Q: What chemical problem does this site on DNA-directed RNA polymerase subunit G, from a Candidatus Helarchaeota archaeon, pose for a binder?

A: Its strands and loops mix greasy, aromatic and charged side chains with exposed backbone. A binder has to cover nonpolar surface without burying polar groups unpartnered. Every structure here, and every gain, loss or tie, is computed rather than measured.

Q: The target sequence is: MLELTGTIDKIEKSNISNVDLISMTTKDNQSKLTLELVKDINPFKEAAPIKIIFDTNPAKGDTQKLILNGYIYSIDKSDDLNKILISIGGLQLKIETPNEYDDFKTKKDLNIQFF

The starting 65-residue minibinder is: QFSYDFFVNLKILLKKSKEDAIKFLKHQLDKFEELKEKNPDDYEYFLKDISYEDIEKMIKILESQ

The two are predicted to dock like this:
């Protein structure tokens, strides 16, 4: 469906102390992703490479570091920058990108795989 | 699946800190309010089968303990 590659920039504490805030930048430096994730299940490490696959189909295989079920609830387009907000059981994945992805629409469920 | 994931997140946070669980729940109310103003058609689908009122009840229960 959609594949993004990049780097984990920073892992910091969110306003909820047992929830990490994970910042990522894509390889082309055009897009930034910010993920809220419960600390206990956070497999990521700062400066590590990351690959992310967004798909409407269930995840297959067992090489993923993390699989999340997301729900797109907001897409805000302004000044050549798209802000896509995805709910993951009430925690957020935010994508800030100049790109438009035809498959990303509000009210859409996504399987999100991190490698 | 989303309602399941919501309660998984809530349970994990509650085991760690009642304060974090309440913050998590209150954060959802803020998102409902923002969404109601900006994208009212999406309001009812935000947490799928978990309503604003459900969140309020959960907060009241936790704060009463």

Each design changes the template, meaning the best binder so far. If Leu13 to Ile is made in the binder's first helix, is it predicted to lose grip?

A: Yes, its predicted grip loosens. Leu13 rests against the target's Asn18 and Val19. Ile keeps Val19 but trades Asn18 for Val38. Both side chains are equally greasy, so shape probably matters: Ile branches closer to the backbone.

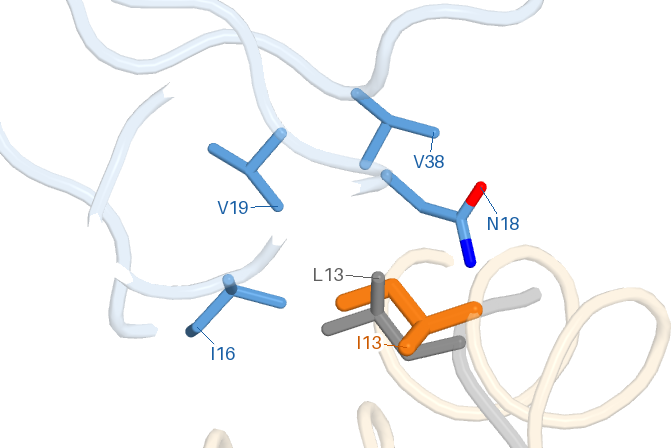
Leu13 to Ile, with the old side chain gray, the new one orange, and the target's Ile16, Asn18, Val19 and Val38 blue. Each close-up shows one of several predicted models, with close polar atoms joined by dashes; the text counts only contacts that most of the models share.

Q: Is Asp20 to Phe, in the second helix, predicted to bind more strongly?

A: No, it is predicted to bind more weakly. Asp20 touches the target's Ile16 and hydrogen-bonds to Ser17 and Asn18, including the Asn18 backbone. Phe lies against Ser17 and Asn18 but cannot supply those bonds, which this polar loop seems to need.

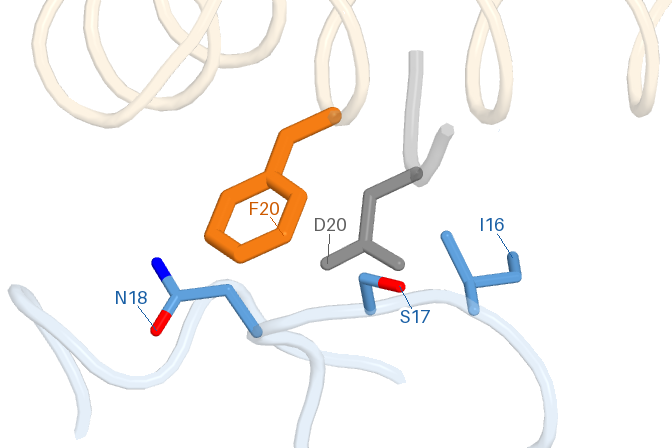
Asp20 to Phe, beside the target's Ile16, Ser17 and Asn18.

Q: What is the verdict on Gln1 to Ser: tighter, looser or the same?

A: Looser, by prediction. Gln1, at the binder's tip, leans on the target's Asn69, which the shorter Ser hardly reaches. Salt bridges also rearrange, with binder Lys48 losing target Asp109, so the cost may not be purely local.

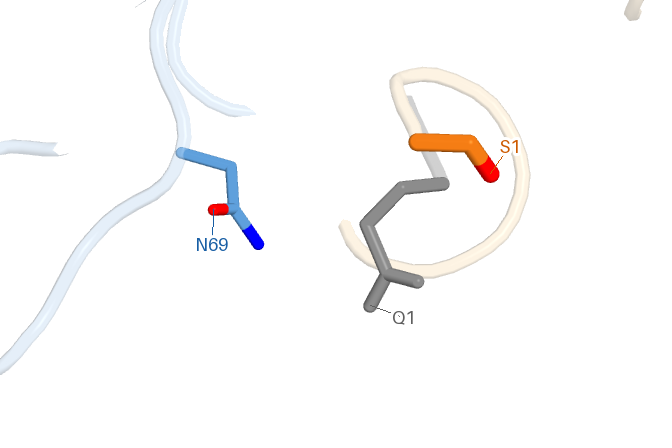
Gln1 to Ser, beside the target's Asn69.

Q: Would Lys23 to Arg, in the second helix, lose grip?

A: Yes, the modelled grip loosens. Both side chains only graze the target's Asn15 and Ile16, so local contacts do not explain it. Farther away, binder Asp42 loses its salt bridge to target Lys107.

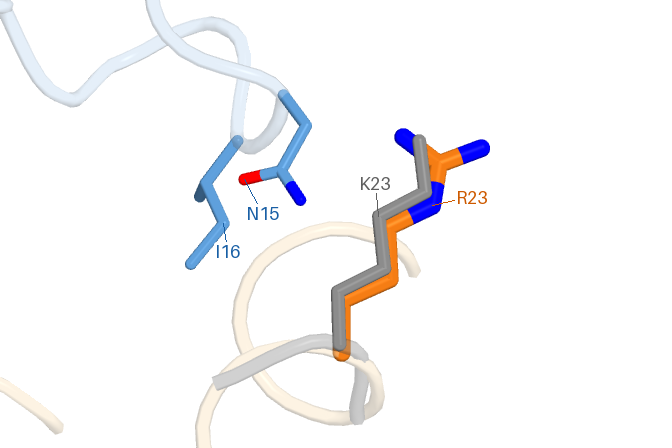
Lys23 to Arg, near the target's Asn15 and Ile16.

Q: Is Leu13 to Ala expected to bind more strongly?

A: No, it is expected to bind far more weakly. Ala gives up the target's Val19 and scarcely meets Asn18, while binder Asp20 loses its backbone bond to that Asn18. Leucine's reach probably both fills this spot and supports neighboring contacts.

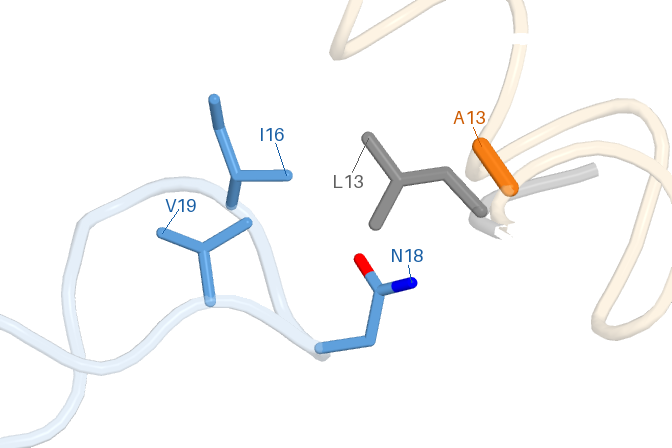
Leu13 to Ala, with the target's Ile16, Asn18 and Val19.

Q: What is the verdict on Asp5 to Glu together with Lys31 to Arg?

A: Tighter in the prediction, and this becomes the template. The old side chains, one on each helix, make little contact. The longer Glu5 hydrogen-bonds to the side chain and backbone of the target's Asn69. Arg31, with its broad, charged tip, forms a salt bridge with target Glu36, bonds to the Gly90 backbone and lies against Gln92. Since the changes come together, neither can take the credit alone.

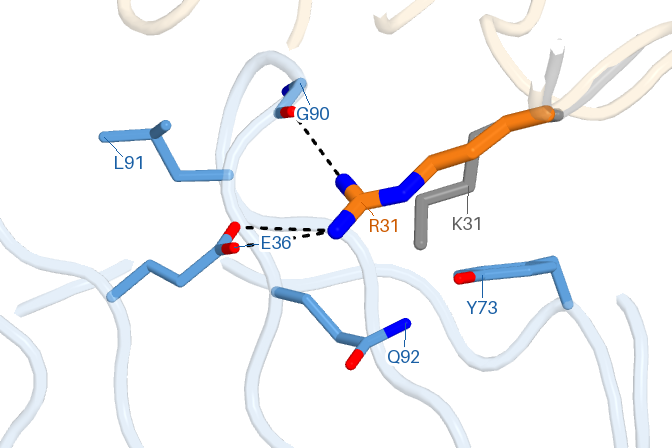
Lys31 to Arg, with the target's Glu36, Tyr73, Gly90 and Gln92.

Q: Would Glu5 to Gln lose grip?

A: No, its predicted grip stays about the same, and the template keeps Glu5. Gln drops the hydrogen bonds to the target's Asn69 and settles against Ile88 and Gly89. That suggests the charge is dispensable, with new packing perhaps offsetting the lost bonds.

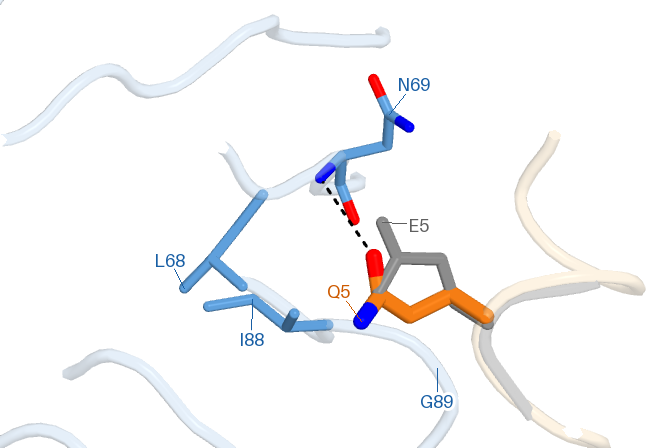
Glu5 to Gln, with the target's Asn69, Ile88 and Gly89.

Q: Is Glu5 to Asp, combined with Phe24 to Leu, predicted to bind more strongly?

A: No, far more weakly, the prediction says. Asp5 falls short of bonding to the target's Asn69. In the second helix, Phe24 covers target Gly90 and Leu91, whereas Leu keeps only Leu91. Binder Gln28 also loses Gly90. Either change could contribute.

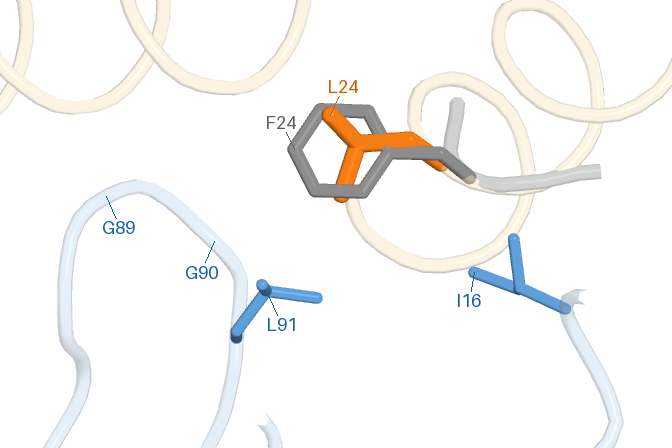
Phe24 to Leu, with the target's Ile16, Gly90 and Leu91.

Q: What is the verdict on the binder's Ser17 to Lys plus Gln28 to Arg?

A: Much looser, as modelled. Position 17, between the helices, has little contact either way. Gln28 hydrogen-bonds to the backbone of the target's Gly90, which Arg only skims, and binder Arg31 loses its bridge to target Glu36. Placing two arginines close together may be disruptive, though neither change is isolated.

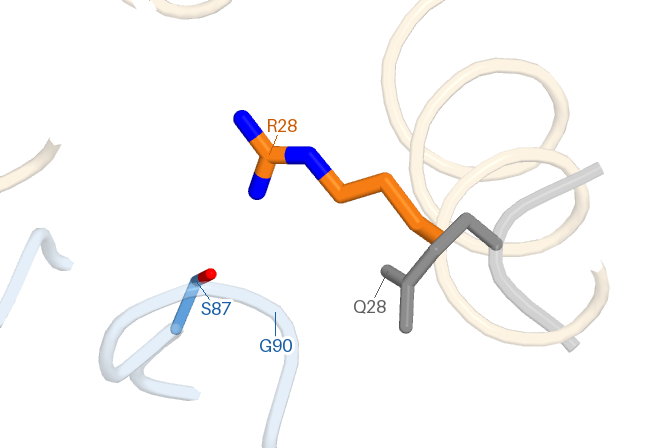
Gln28 to Arg, beside the target's Ser87 and Gly90.

Q: Would Phe24 to Met lose grip?

A: Yes, its computed grip loosens. Met keeps the target's Leu91 and picks up Ile16, but leaves Gly90. Glycine has no side chain, so a flat ring may cover its backbone better than a flexible chain can.

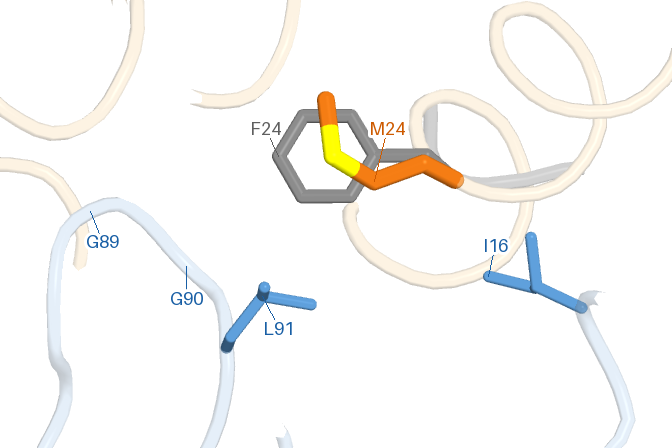
Phe24 to Met, with the target's Ile16, Gly90 and Leu91.

Q: Is Asp42 to Gln, in the loop after the second helix, expected to bind more strongly?

A: No, weaker binding is expected. Asp42 forms a salt bridge with the target's Lys107. Neutral Gln instead hydrogen-bonds to Tyr71 and touches Tyr73 and Lys107, while binder Asp41 takes over the bridge. These gains apparently fail to offset the losses, which include binder Gln28's hold on target Gly90.

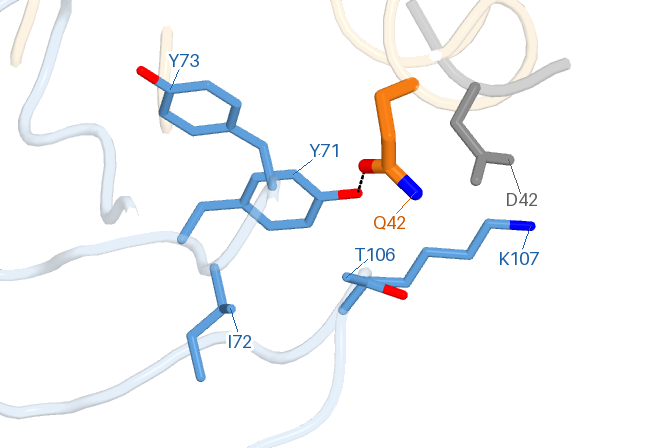
Asp42 to Gln, with the target's Tyr71, Tyr73 and Lys107.

Q: What is the verdict on Lys16 to Arg, in the first helix?

A: About the same by prediction, so Lys16 stays. Both residues lie along the target's Asn18 and form a salt bridge with Asp40. Either long, positive side chain seems to serve.

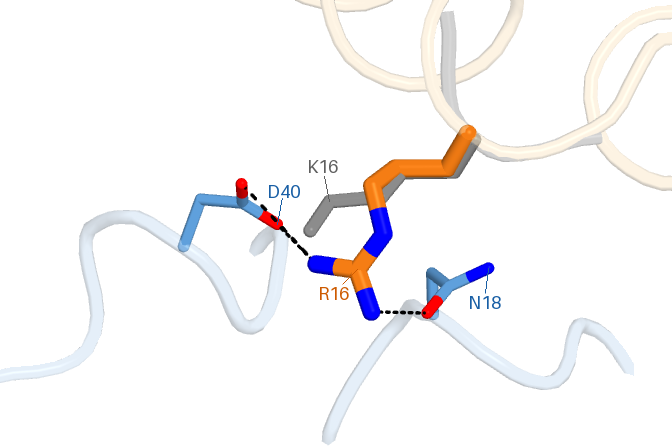
Lys16 to Arg, with the target's Asn18 and Asp40.

Q: Would Arg31 to Tyr lose grip?

A: Yes, the predicted grip loosens. Tyr rests on the target's Tyr73 but gives up the Glu36 salt bridge, the Gly90 backbone bond and the Gln92 contact. An aromatic contact seems a poor exchange for that polar network.

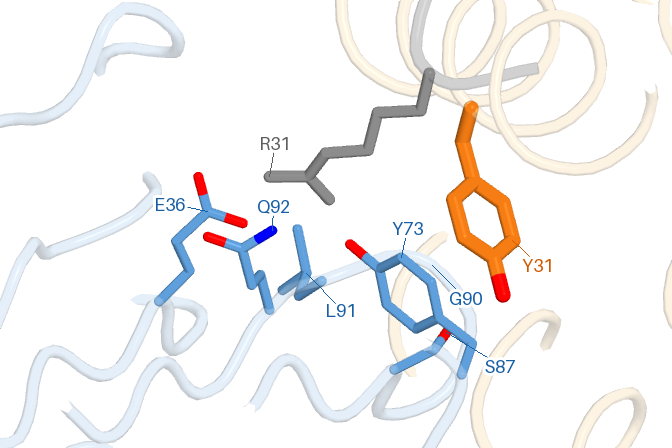
Arg31 to Tyr, with the target's Glu36, Tyr73, Gly90 and Gln92.

Q: Is Phe46 to Val, in the loop after the second helix, predicted to bind more strongly?

A: Yes, stronger binding is predicted, and this becomes the template. Both side chains touch the target's Tyr73, so the differences lie elsewhere. Binder Tyr45, Asp20 and Lys23 gain hydrogen bonds to the backbone of target Tyr73, Ser17 and Asn15, respectively, although binder Glu5 loses its bond to the Asn69 backbone and some packing disappears. The smaller residue may let the binder seat differently.

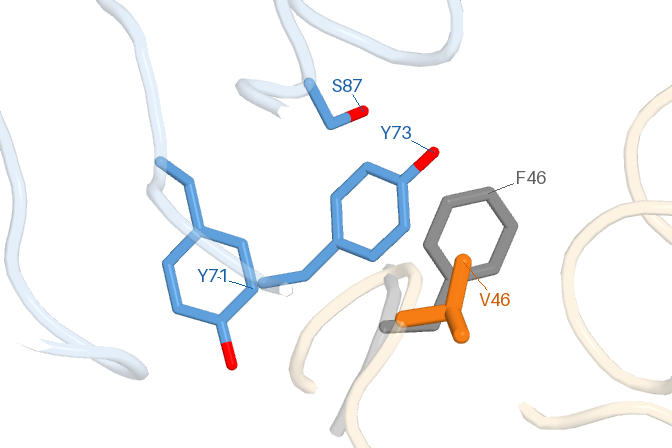
Phe46 to Val, with the target's Tyr71, Tyr73 and Ser87.

Q: What is the verdict on Asp20 to Phe together with Lys23 to Leu?

A: Much looser, as computed. Phe again forfeits the hydrogen bonds to the target's Ser17 and Asn18. Leu loses the bond that Lys23 now makes to the target's Asn15 backbone, along with its Ile16 contact. Two greasy replacements probably leave this loop short of polar partners.

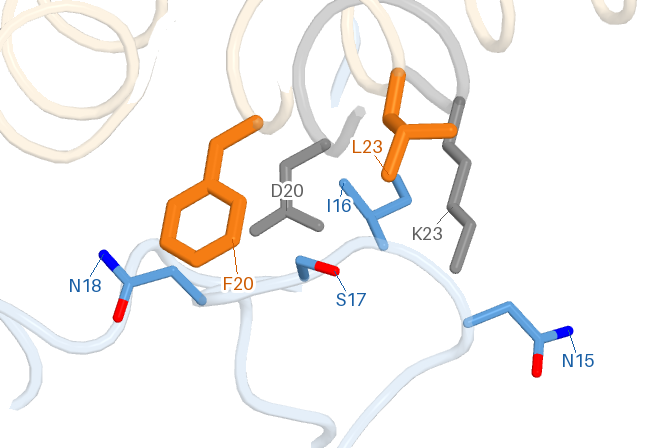
Asp20 to Phe and Lys23 to Leu, along the target's Asn15, Ile16, Ser17 and Asn18.

Q: Would Phe24 to Ser lose grip?

A: Yes, the modelled grip loosens sharply. Small, polar Ser leaves the target's Gly90 and hardly reaches Leu91, while binder Asn9 loses its bond to the target's Gly89 backbone. As with Met and Leu, uncovering Gly90 accompanies a loss, which suggests the ring matters.

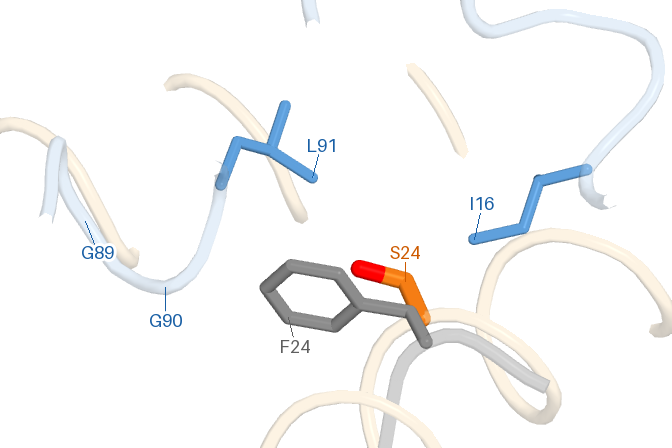
Phe24 to Ser, with the target's Gly89, Gly90 and Leu91.

Q: Is Lys38 to Gln, in the second helix, expected to bind more strongly?

A: No, predicted binding is comparable, and Lys38 stays. Gln gives up a salt bridge with the target's Asp76 and only brushes that area. The bridge may be worth little, as exposed charge pairs often are.

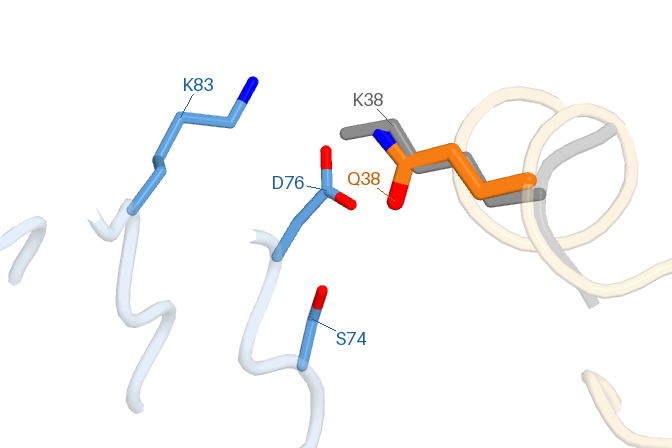
Lys38 to Gln, with the target's Ser74, Asp76 and Lys83.

Q: What is the verdict on Leu13 to Pro?

A: Far looser, by prediction. Pro loses the target's Val19 and only grazes Asn18, and binder Lys16 loses its bridge to target Asp40. Proline lacks leucine's reach and may also distort the helix, having no backbone amide hydrogen to donate.

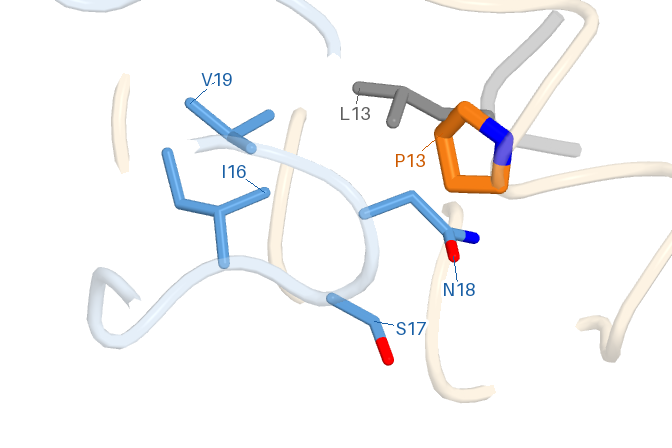
Leu13 to Pro, with the target's Ile16, Asn18 and Val19.

Q: Would His27 to Met, in the second helix, lose grip?

A: No, its predicted grip tightens, and it becomes the template. His27 scarcely contacts the target's Glu36, whereas Met lies against both Glu36 and Ile16. A flexible, nonpolar chain probably fills space that the ring leaves open.

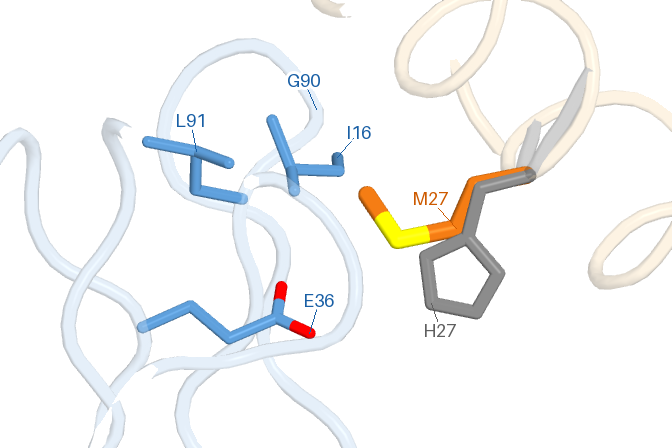
His27 to Met, with the target's Ile16, Glu36, Gly90 and Leu91.

Q: Which design is best overall?

A: That one, which carries Asp5 to Glu, His27 to Met, Lys31 to Arg and Phe46 to Val. It is predicted to bind far better than the start, with a confidently modelled interface.

Its sequence is: QFSYEFFVNLKILLKKSKEDAIKFLKMQLDRFEELKEKNPDDYEYVLKDISYEDIEKMIKILESQ

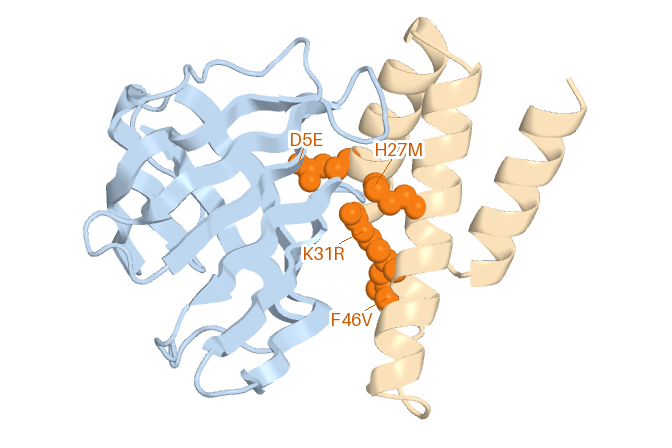
The final complex, with the target pale blue, the binder pale orange and side chains that differ from the start as orange spheres.

Q: What does this target want from a binder?

A: The predictions favor well-fitted nonpolar side chains: Leu13 against the target's Asn18 and Val19, Phe24 over Gly90 and Leu91, and Met27 against Ile16 and Glu36. In the binder's loop, they prefer Val46 to Phe beside target Tyr73.

Around these, they favor polar partners: Asp20 for the target's Ser17 and Asn18, Arg31 for Glu36 and the Gly90 backbone, and Asp42 for Lys107. Binder Gln28 and Lys23 also bond to target backbone and look worth keeping, though the evidence is less direct. There is latitude at binder positions 5 (Glu or Gln), 16 (Lys or Arg) and 38 (Lys or Gln).

The predictions argue against shrinking or reshaping the binder's Leu13 and Phe24, putting proline at 13, neutralizing Asp42, or trading the polar networks of Asp20 and Arg31 for aromatic bulk.